User: The target is a DUF6894 domain-containing protein from Methylobacterium, or possibly one domain of it, and the binder is a 116-residue nanobody.

Target sequence: MPAYRFTVTIDDHAPHEPVFRHLRDADQAFDEAGRLAREIWAASGDQRLMRAVVVVTDAEGEIVLEFPFTEAITGP

Starting nanobody: QLQLVESGGGLVQAGGSMRLSCAASGTFLILNMGWHRQAPGKQRELVAKIKGDSLIYDDSVKGRFTISRDNTKNTVYLQMNSLKVEDTAVYYCAAIALYGGIETYWGQGTQVTVSS

Co-folded model of the target and the binder:
């Protein structure tokens, strides 16, 4: 299964080790980014997360997607 | 790897005060931090936690203990006032952090002994 790297960035700064997942494809990577963002928000509640983005890269280092935390936090 | 270093602790007279500090080091995203304690023969239990802007306290310490943090959010403090003998325990710093996953990380603990 392909490897994907998940980095939480706030103001273009990523002060943590990347999270690695082996997932079937980019659709699963999108779902995982959303799940991770929601789990982080639930644990933290830090207002700076309103400016945060989960950046997902593949094994070649190419950006596959960017998931803004606002999409995970807001919920009509 | 995340390292949590507690400082403070020791022997204090009932009715006295003590401040604990916990500094986090390493490359990680800290989601929240707090303090737990474990008295002999008892389970480890939450004392106080900072989650976002919320301060959460166990009922047994409300009004006596105050949790606070440095605005950098990598250091938390526990101010313990009006200490009672039943506050005697090993106090552990705890952090929920992102590193490979969302996990709870513990310090080595610091002994607080309240004498009557």
């Amino acid at each position: 299964m392909p490897a994907y790297r998940f980095t939480v960035t706030i103001d273009d700064h990523a002060p943590h080790e990347p999270v690695f997942r082996h997932l079937r494809d980019a659709d699963q990577a999108f779902d995982e980014a959303g799940r991770l963002a929601r789990e982080i928000w639930a644990a933290s509640g830090d207002q700076r997360l309103m400016r945060a983005v989960v950046v997902v890269t593949d094994a070649e280092g190419e950006i596959v997607l960017e998931f803004p935390f606002t999409e995970a936090i807001t919920g009509p | 790897q995340l390292q949590l270093v507690e400082s403070g602790g020791g022997l204090v007279q009932a009715g006295g005060s003590m401040r604990l500090s916990c500094a986090a080091s390493g490359t990680f995203l800290i989601l929240n931090m707090g303090w737990h304690r474990q008295a002999p023969g008892k389970q480890r239990e939450l004392v106080a936690k900072i989650k976002g802007d919320s301060l959460i306290y166990d009922d047994s310490v409300k009004g006596r203990f105050t949790i606070s943090r440095d605005n950098t959010k990598n250091t938390v403090y526990l101010q313990m006032n009006s200490l009672k003998v039943e506050d005697t325990a090993v106090y552990y710093c705890a952090a929920i952090a992102l590193y490979g996953g969302i996990e709870t990380y513990w310090g080595q603990g610091t002994q607080v002994t309240v004498s009557s």

Where is the binding site?

Advisor: It spans a helical stretch of the target that includes R35, L36, E39, I40 and A42 to S44, the strand residues V8 and V19 to R21, and the loop from P15 to P18. Numbering runs sequentially along each chain, without an antibody numbering scheme. The structures and binding effects are all computed rather than measured, and may be mistaken.

User: After the N32Q change in the nanobody, does binding go down?

Advisor: No, it is predicted to go up. N32 in CDR1 hydrogen-bonds to the backbone of target A43, and glutamine keeps that bond with a side chain one carbon longer. Elsewhere, binder F28 and L31 lose their backbone hydrogen bonds to target P15 and S44, respectively, so the contacts do not explain the gain. This design becomes the incumbent, the best so far, on which the next change is made and judged.

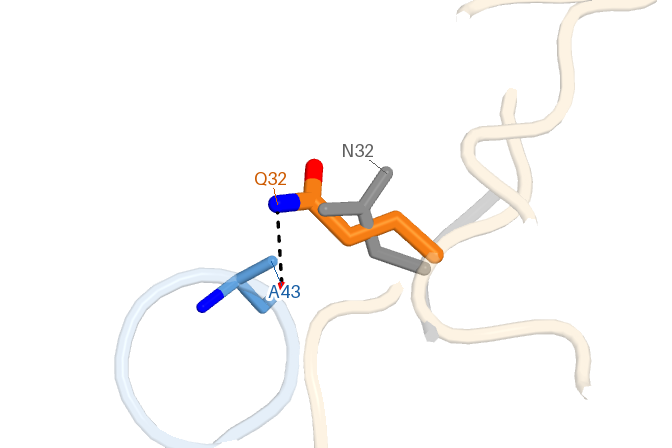
N32Q beside target A43, with the old side chain in gray, the new one in orange and the target in blue. In every panel, a dashed line is a polar contact in that particular model; the description keeps to bonds found in a majority of the models.

User: Would S54E count as an affinity-maturing change?

Advisor: No, predicted affinity stays about flat. Neither serine nor glutamate at this CDR2 position makes a lasting contact with the target, so the added charge probably has little to act on. The incumbent keeps S54.

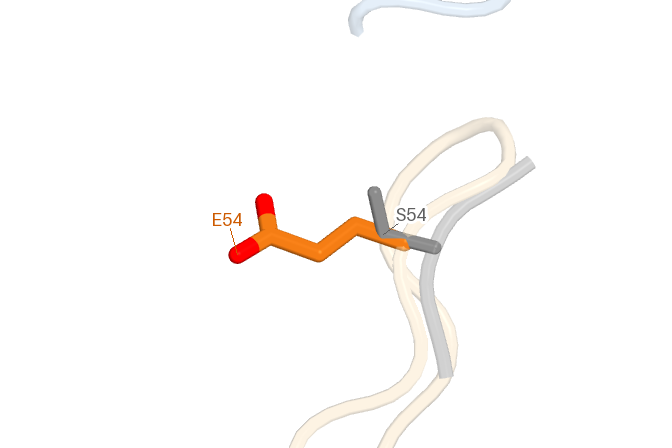
S54E, with no target residue near enough to be drawn.

User: Would L98D be a step backward for this binder?

Advisor: Yes, predicted binding worsens greatly. L98 in CDR3 rests against target V19, whereas the aspartate design cannot be placed on the target with confidence. A likely reason is that a short, charged side chain gives up hydrophobic contact and is costly to pull out of water beside a valine. L98 stays.

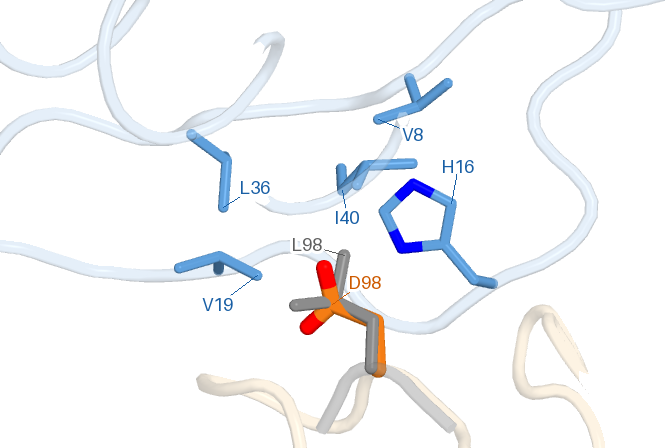
L98D laid onto the earlier design's pose, among target V8, H16, V19, L36 and I40.

User: How does binding shift, if at all, with G101E?

Advisor: It shifts upward in the prediction. G101 in CDR3 has no consistent partner, while glutamate forms a salt bridge with target R21. Binder L98 also gains contact with target L36. The new carboxylate lies near the like charge of target E39, but the gains apparently outweigh that repulsion. The incumbent is now N32Q/G101E.

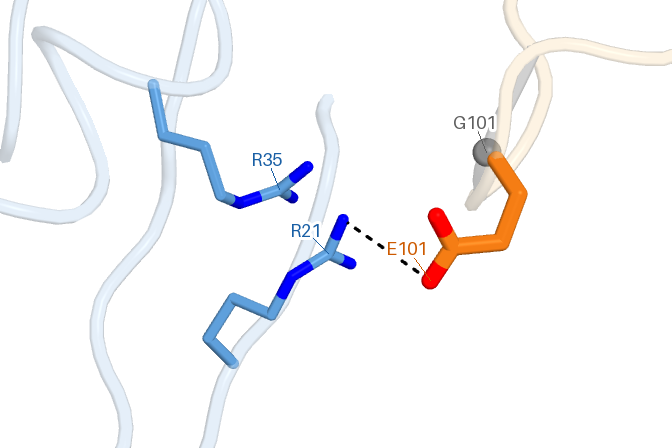
G101E with target R21 and R35.

User: Evaluate the effect of L31T on affinity for the target.

Advisor: Predicted affinity decreases sharply. L31 in CDR1 lies against I40, A43 and S44 on the target's helix, and with threonine no reliable binding arrangement emerges. Threonine is shorter and more polar, so it probably cannot cover this largely nonpolar patch. The change is dropped.

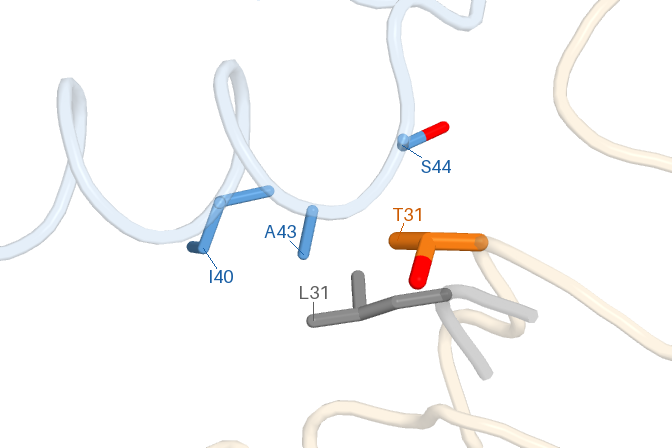
L31T next to target I40, A43 and S44.

User: Does binding go down after I102L?

Advisor: Yes, it is expected to go down. I102 in CDR3 touches target E39 and I40, while leucine retains only E39. The two side chains are equal in size but branch at different carbons, which suggests that isoleucine's shape is what brings it against target I40. The incumbent retains I102.

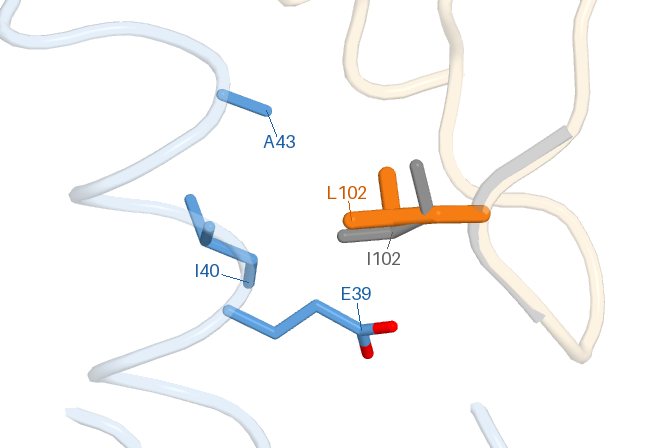
I102L with target E39, I40 and A43.

User: Would L98K mature the affinity?

Advisor: No, it severely erodes predicted affinity. In the incumbent, L98 nestles among target V19, L36 and I40, a hydrophobic patch joining strand and helix. The lysine design has no dependable placement. Since aspartate also fares badly, the patch seems unwelcoming to charge of either sign, and leucine remains.

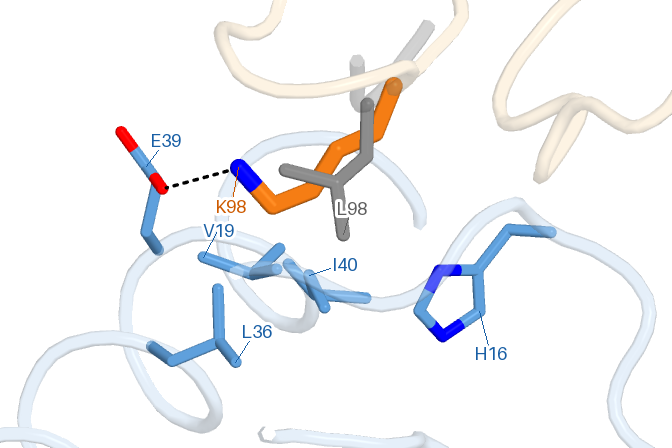
L98K amid target H16, V19, L36, E39 and I40.

User: Is L98I a step backward?

Advisor: Yes, modelled binding becomes far weaker. Isoleucine keeps target I40 and picks up H16, but loses V19 and L36. Binder T27 gains a backbone hydrogen bond with target H16, and binder L29 meets target P15, without making up the loss. Taken with the charged replacements, this suggests that position 98 needs leucine's shape as well as its hydrophobicity. L98 is kept.

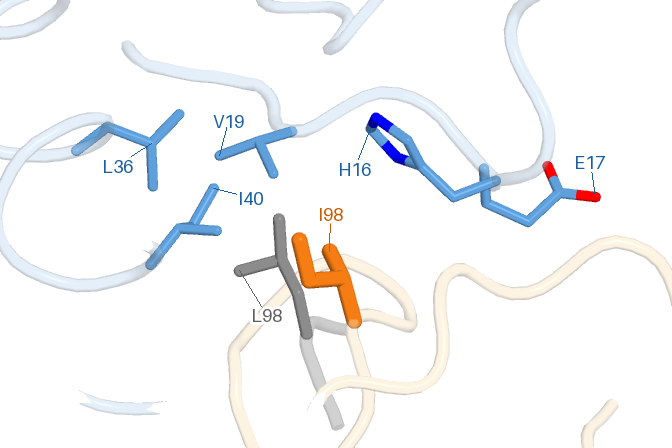
L98I with target H16, E17, V19, L36 and I40.

User: Which way, if any, does binding move with L31Y?

Advisor: It moves steeply downward in the prediction. Leucine's fit against target I40, A43 and S44 gives way to a complex too uncertain to read contacts from. Tyrosine may be too bulky where threonine is too short, and both add a hydroxyl, so a medium-sized aliphatic side chain seems to suit this spot. L31 stays.

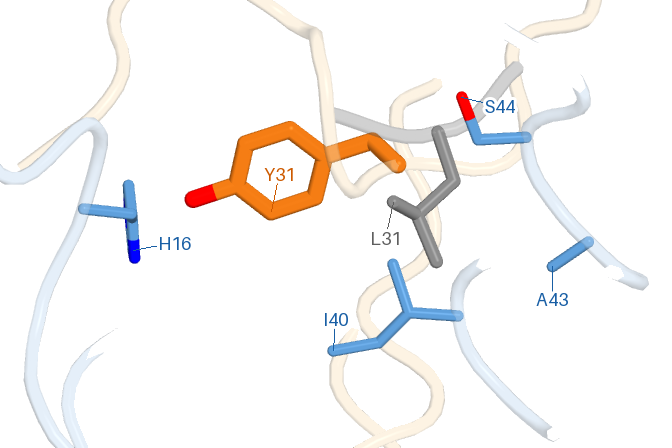
L31Y beside target H16, I40, A43 and S44.

User: Evaluate what G100K does to affinity.

Advisor: It has no discernible effect on predicted affinity. This CDR3 residue hydrogen-bonds to target R21 through its backbone, which lysine can do just as glycine does. The new side chain adds no contact, and binder Y99 loses touch with target E17, apparently at little net cost. The incumbent is unchanged.

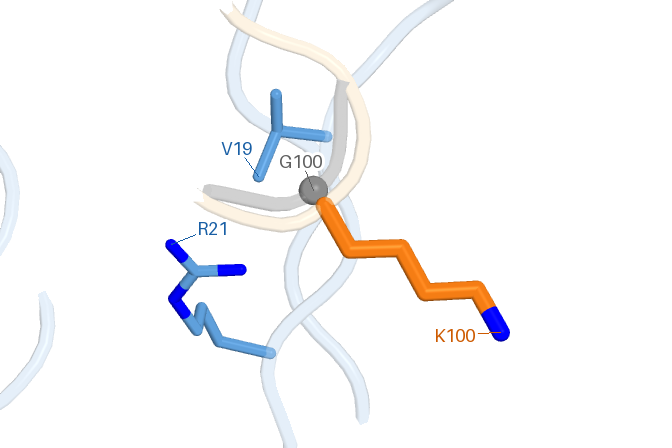
G100K near target V19 and R21.

User: With K51E, does binding go down?

Advisor: Yes, it is predicted to fall a long way. K51 in CDR2 hydrogen-bonds to the backbone of target A42 and leans on target S44. Glutamate loses the bond and only grazes that serine, while binder L29 loses contact with target I40. Backbone carbonyls near the end of a helix generally welcome a positive hydrogen-bond donor, which may be why a carboxylate fits so poorly. K51 is retained.

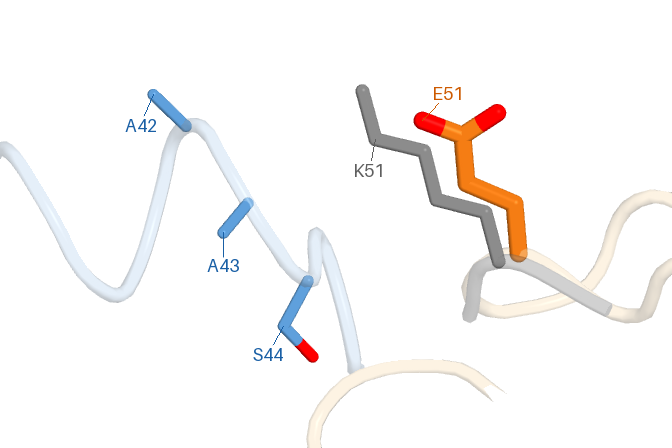
K51E with target A42, A43 and S44.

User: Is F28L an affinity-maturing change?

Advisor: No, computed affinity is roughly level. Phenylalanine and leucine at this CDR1 position both sit against target E17, so the aromatic ring seems dispensable. Binder E101 gains a salt bridge with target R35, but no clear benefit follows, and the incumbent keeps F28.

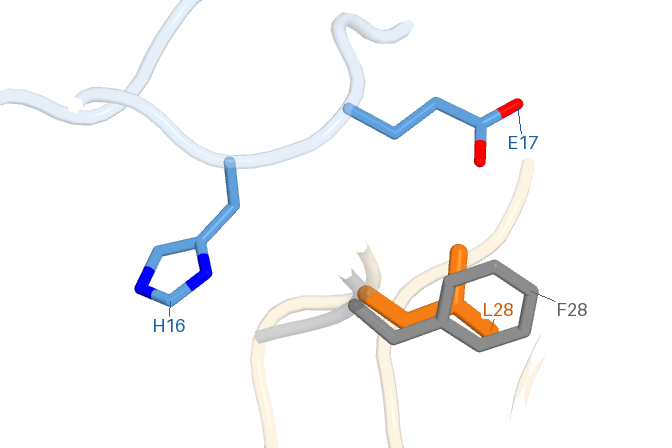
F28L alongside target H16 and E17.

User: Would G100Q set this binder back?

Advisor: No, it is a predicted step forward. Glutamine preserves the backbone hydrogen bond to target R21, adds hydrogen bonds to the backbone of target P18 and F20, and lies against target V19. Its neutral amide can both donate and accept hydrogen bonds, which plausibly suits this stretch of backbone in a way lysine does not. The incumbent becomes N32Q/G100Q/G101E.

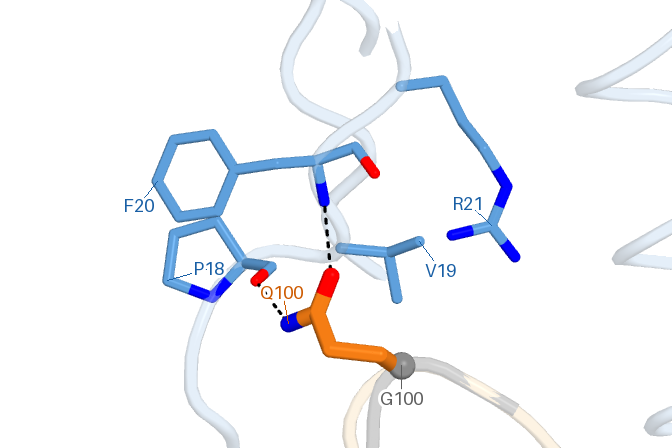
G100Q with target P18, V19, F20 and R21.

User: How does binding shift, if at all, with Q100D?

Advisor: It is predicted to shift downward. Aspartate keeps the backbone bond to target R21 and adds a salt bridge with it, but gives up glutamine's contacts with target P18, V19 and F20. Binder Y99 also parts from target E17. With binder E101 already paired to that arginine in the incumbent, another acid may be worth less than the lost contacts. Q100 stays.

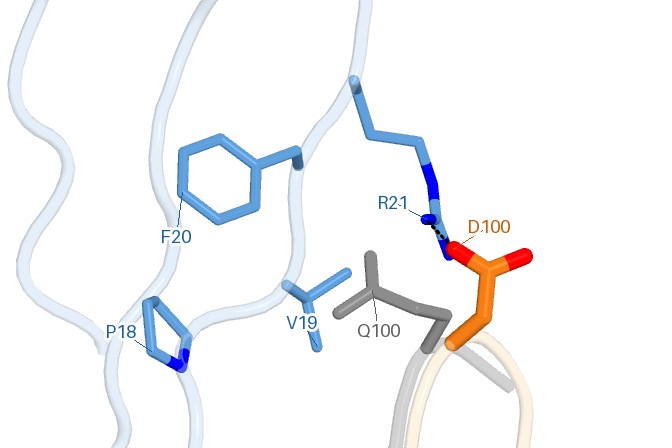
Q100D beside target P18, V19, F20 and R21.

User: Assess the effect of L29I on affinity.

Advisor: Modelled affinity decreases. L29 in CDR1 reaches target V8, H16 and I40, linking strand, loop and helix. Isoleucine holds the first two but misses I40, probably because branching nearer the backbone redistributes its bulk. The change is not carried forward.

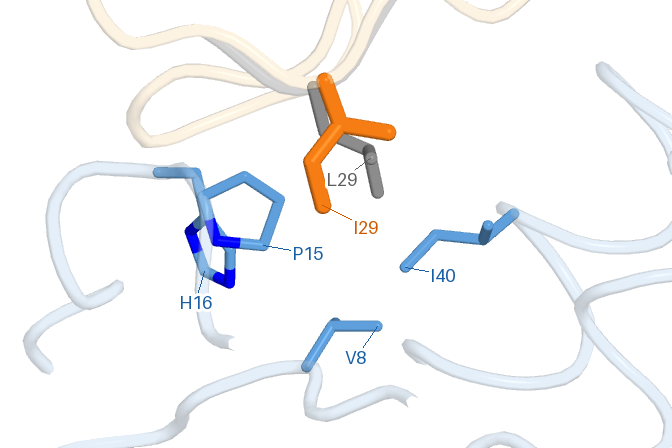
L29I among target V8, P15, H16 and I40.

User: Does binding drop after Q100W?

Advisor: Yes, predicted binding drops heavily. Tryptophan maintains the backbone bond to target R21 and rests on target F20, but the hydrogen bonds to target P18 and F20 disappear, along with the V19 contact. Binder Y99 again loses target E17. The large, rigid ring probably cannot reproduce the amide's bonding and may disturb the neighbouring loop residues. The incumbent keeps Q100.

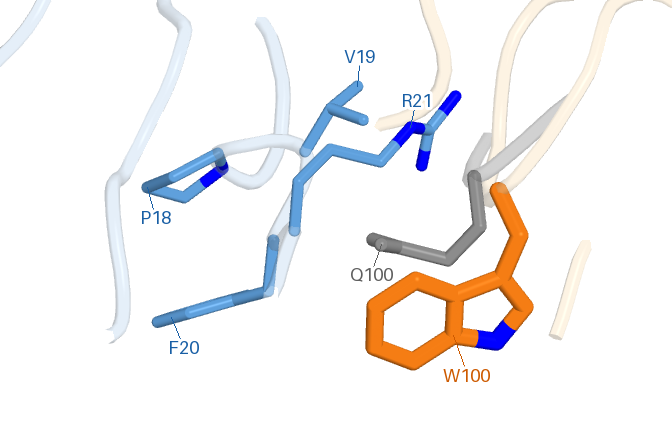
Q100W with target P18, V19, F20 and R21.

User: Which design is best overall?

Advisor: N32Q/G100Q/G101E, which is predicted to bind far better than the starting nanobody and has a confidently modelled interface.

Final sequence: QLQLVESGGGLVQAGGSMRLSCAASGTFLILQMGWHRQAPGKQRELVAKIKGDSLIYDDSVKGRFTISRDNTKNTVYLQMNSLKVEDTAVYYCAAIALYQEIETYWGQGTQVTVSS

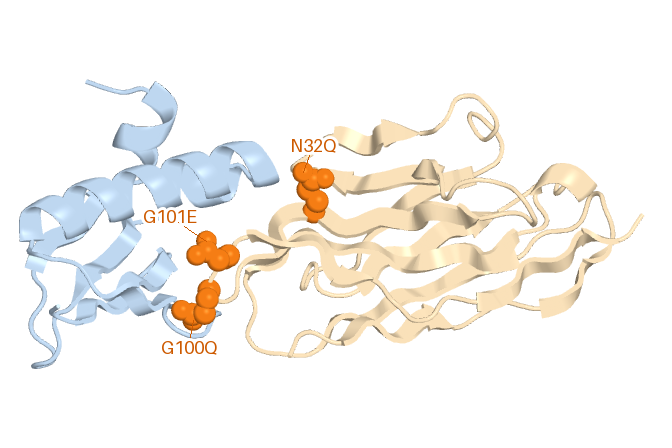
The whole final complex, with the target in pale blue, the binder in pale orange and the side chains changed by N32Q/G100Q/G101E as orange spheres.

User: What does this target want from a binder?

Advisor: The predictions favor a closely fitted hydrophobic core around target I40, made of binder L29, L31, L98 and I102, with L98 also reaching target V19 and L36.

Around that core, they favor polar side chains that bond to the target's backbone: binder Q32 to A43, binder K51 to A42, and binder Q100 to P18 and F20. They also favor glutamate at binder position 101, paired with target R21. Binder positions 28 and 54 look more permissive, though each has only one replacement to judge by.

The predictions argue against charge at binder position 98, a small polar or bulky aromatic residue at 31, an acid at 51, and trading the amide at 100 for an acid or a large ring. Even swaps between leucine and isoleucine are best avoided at 29, 98 and 102, where the target appears to select for shape as well as hydrophobicity.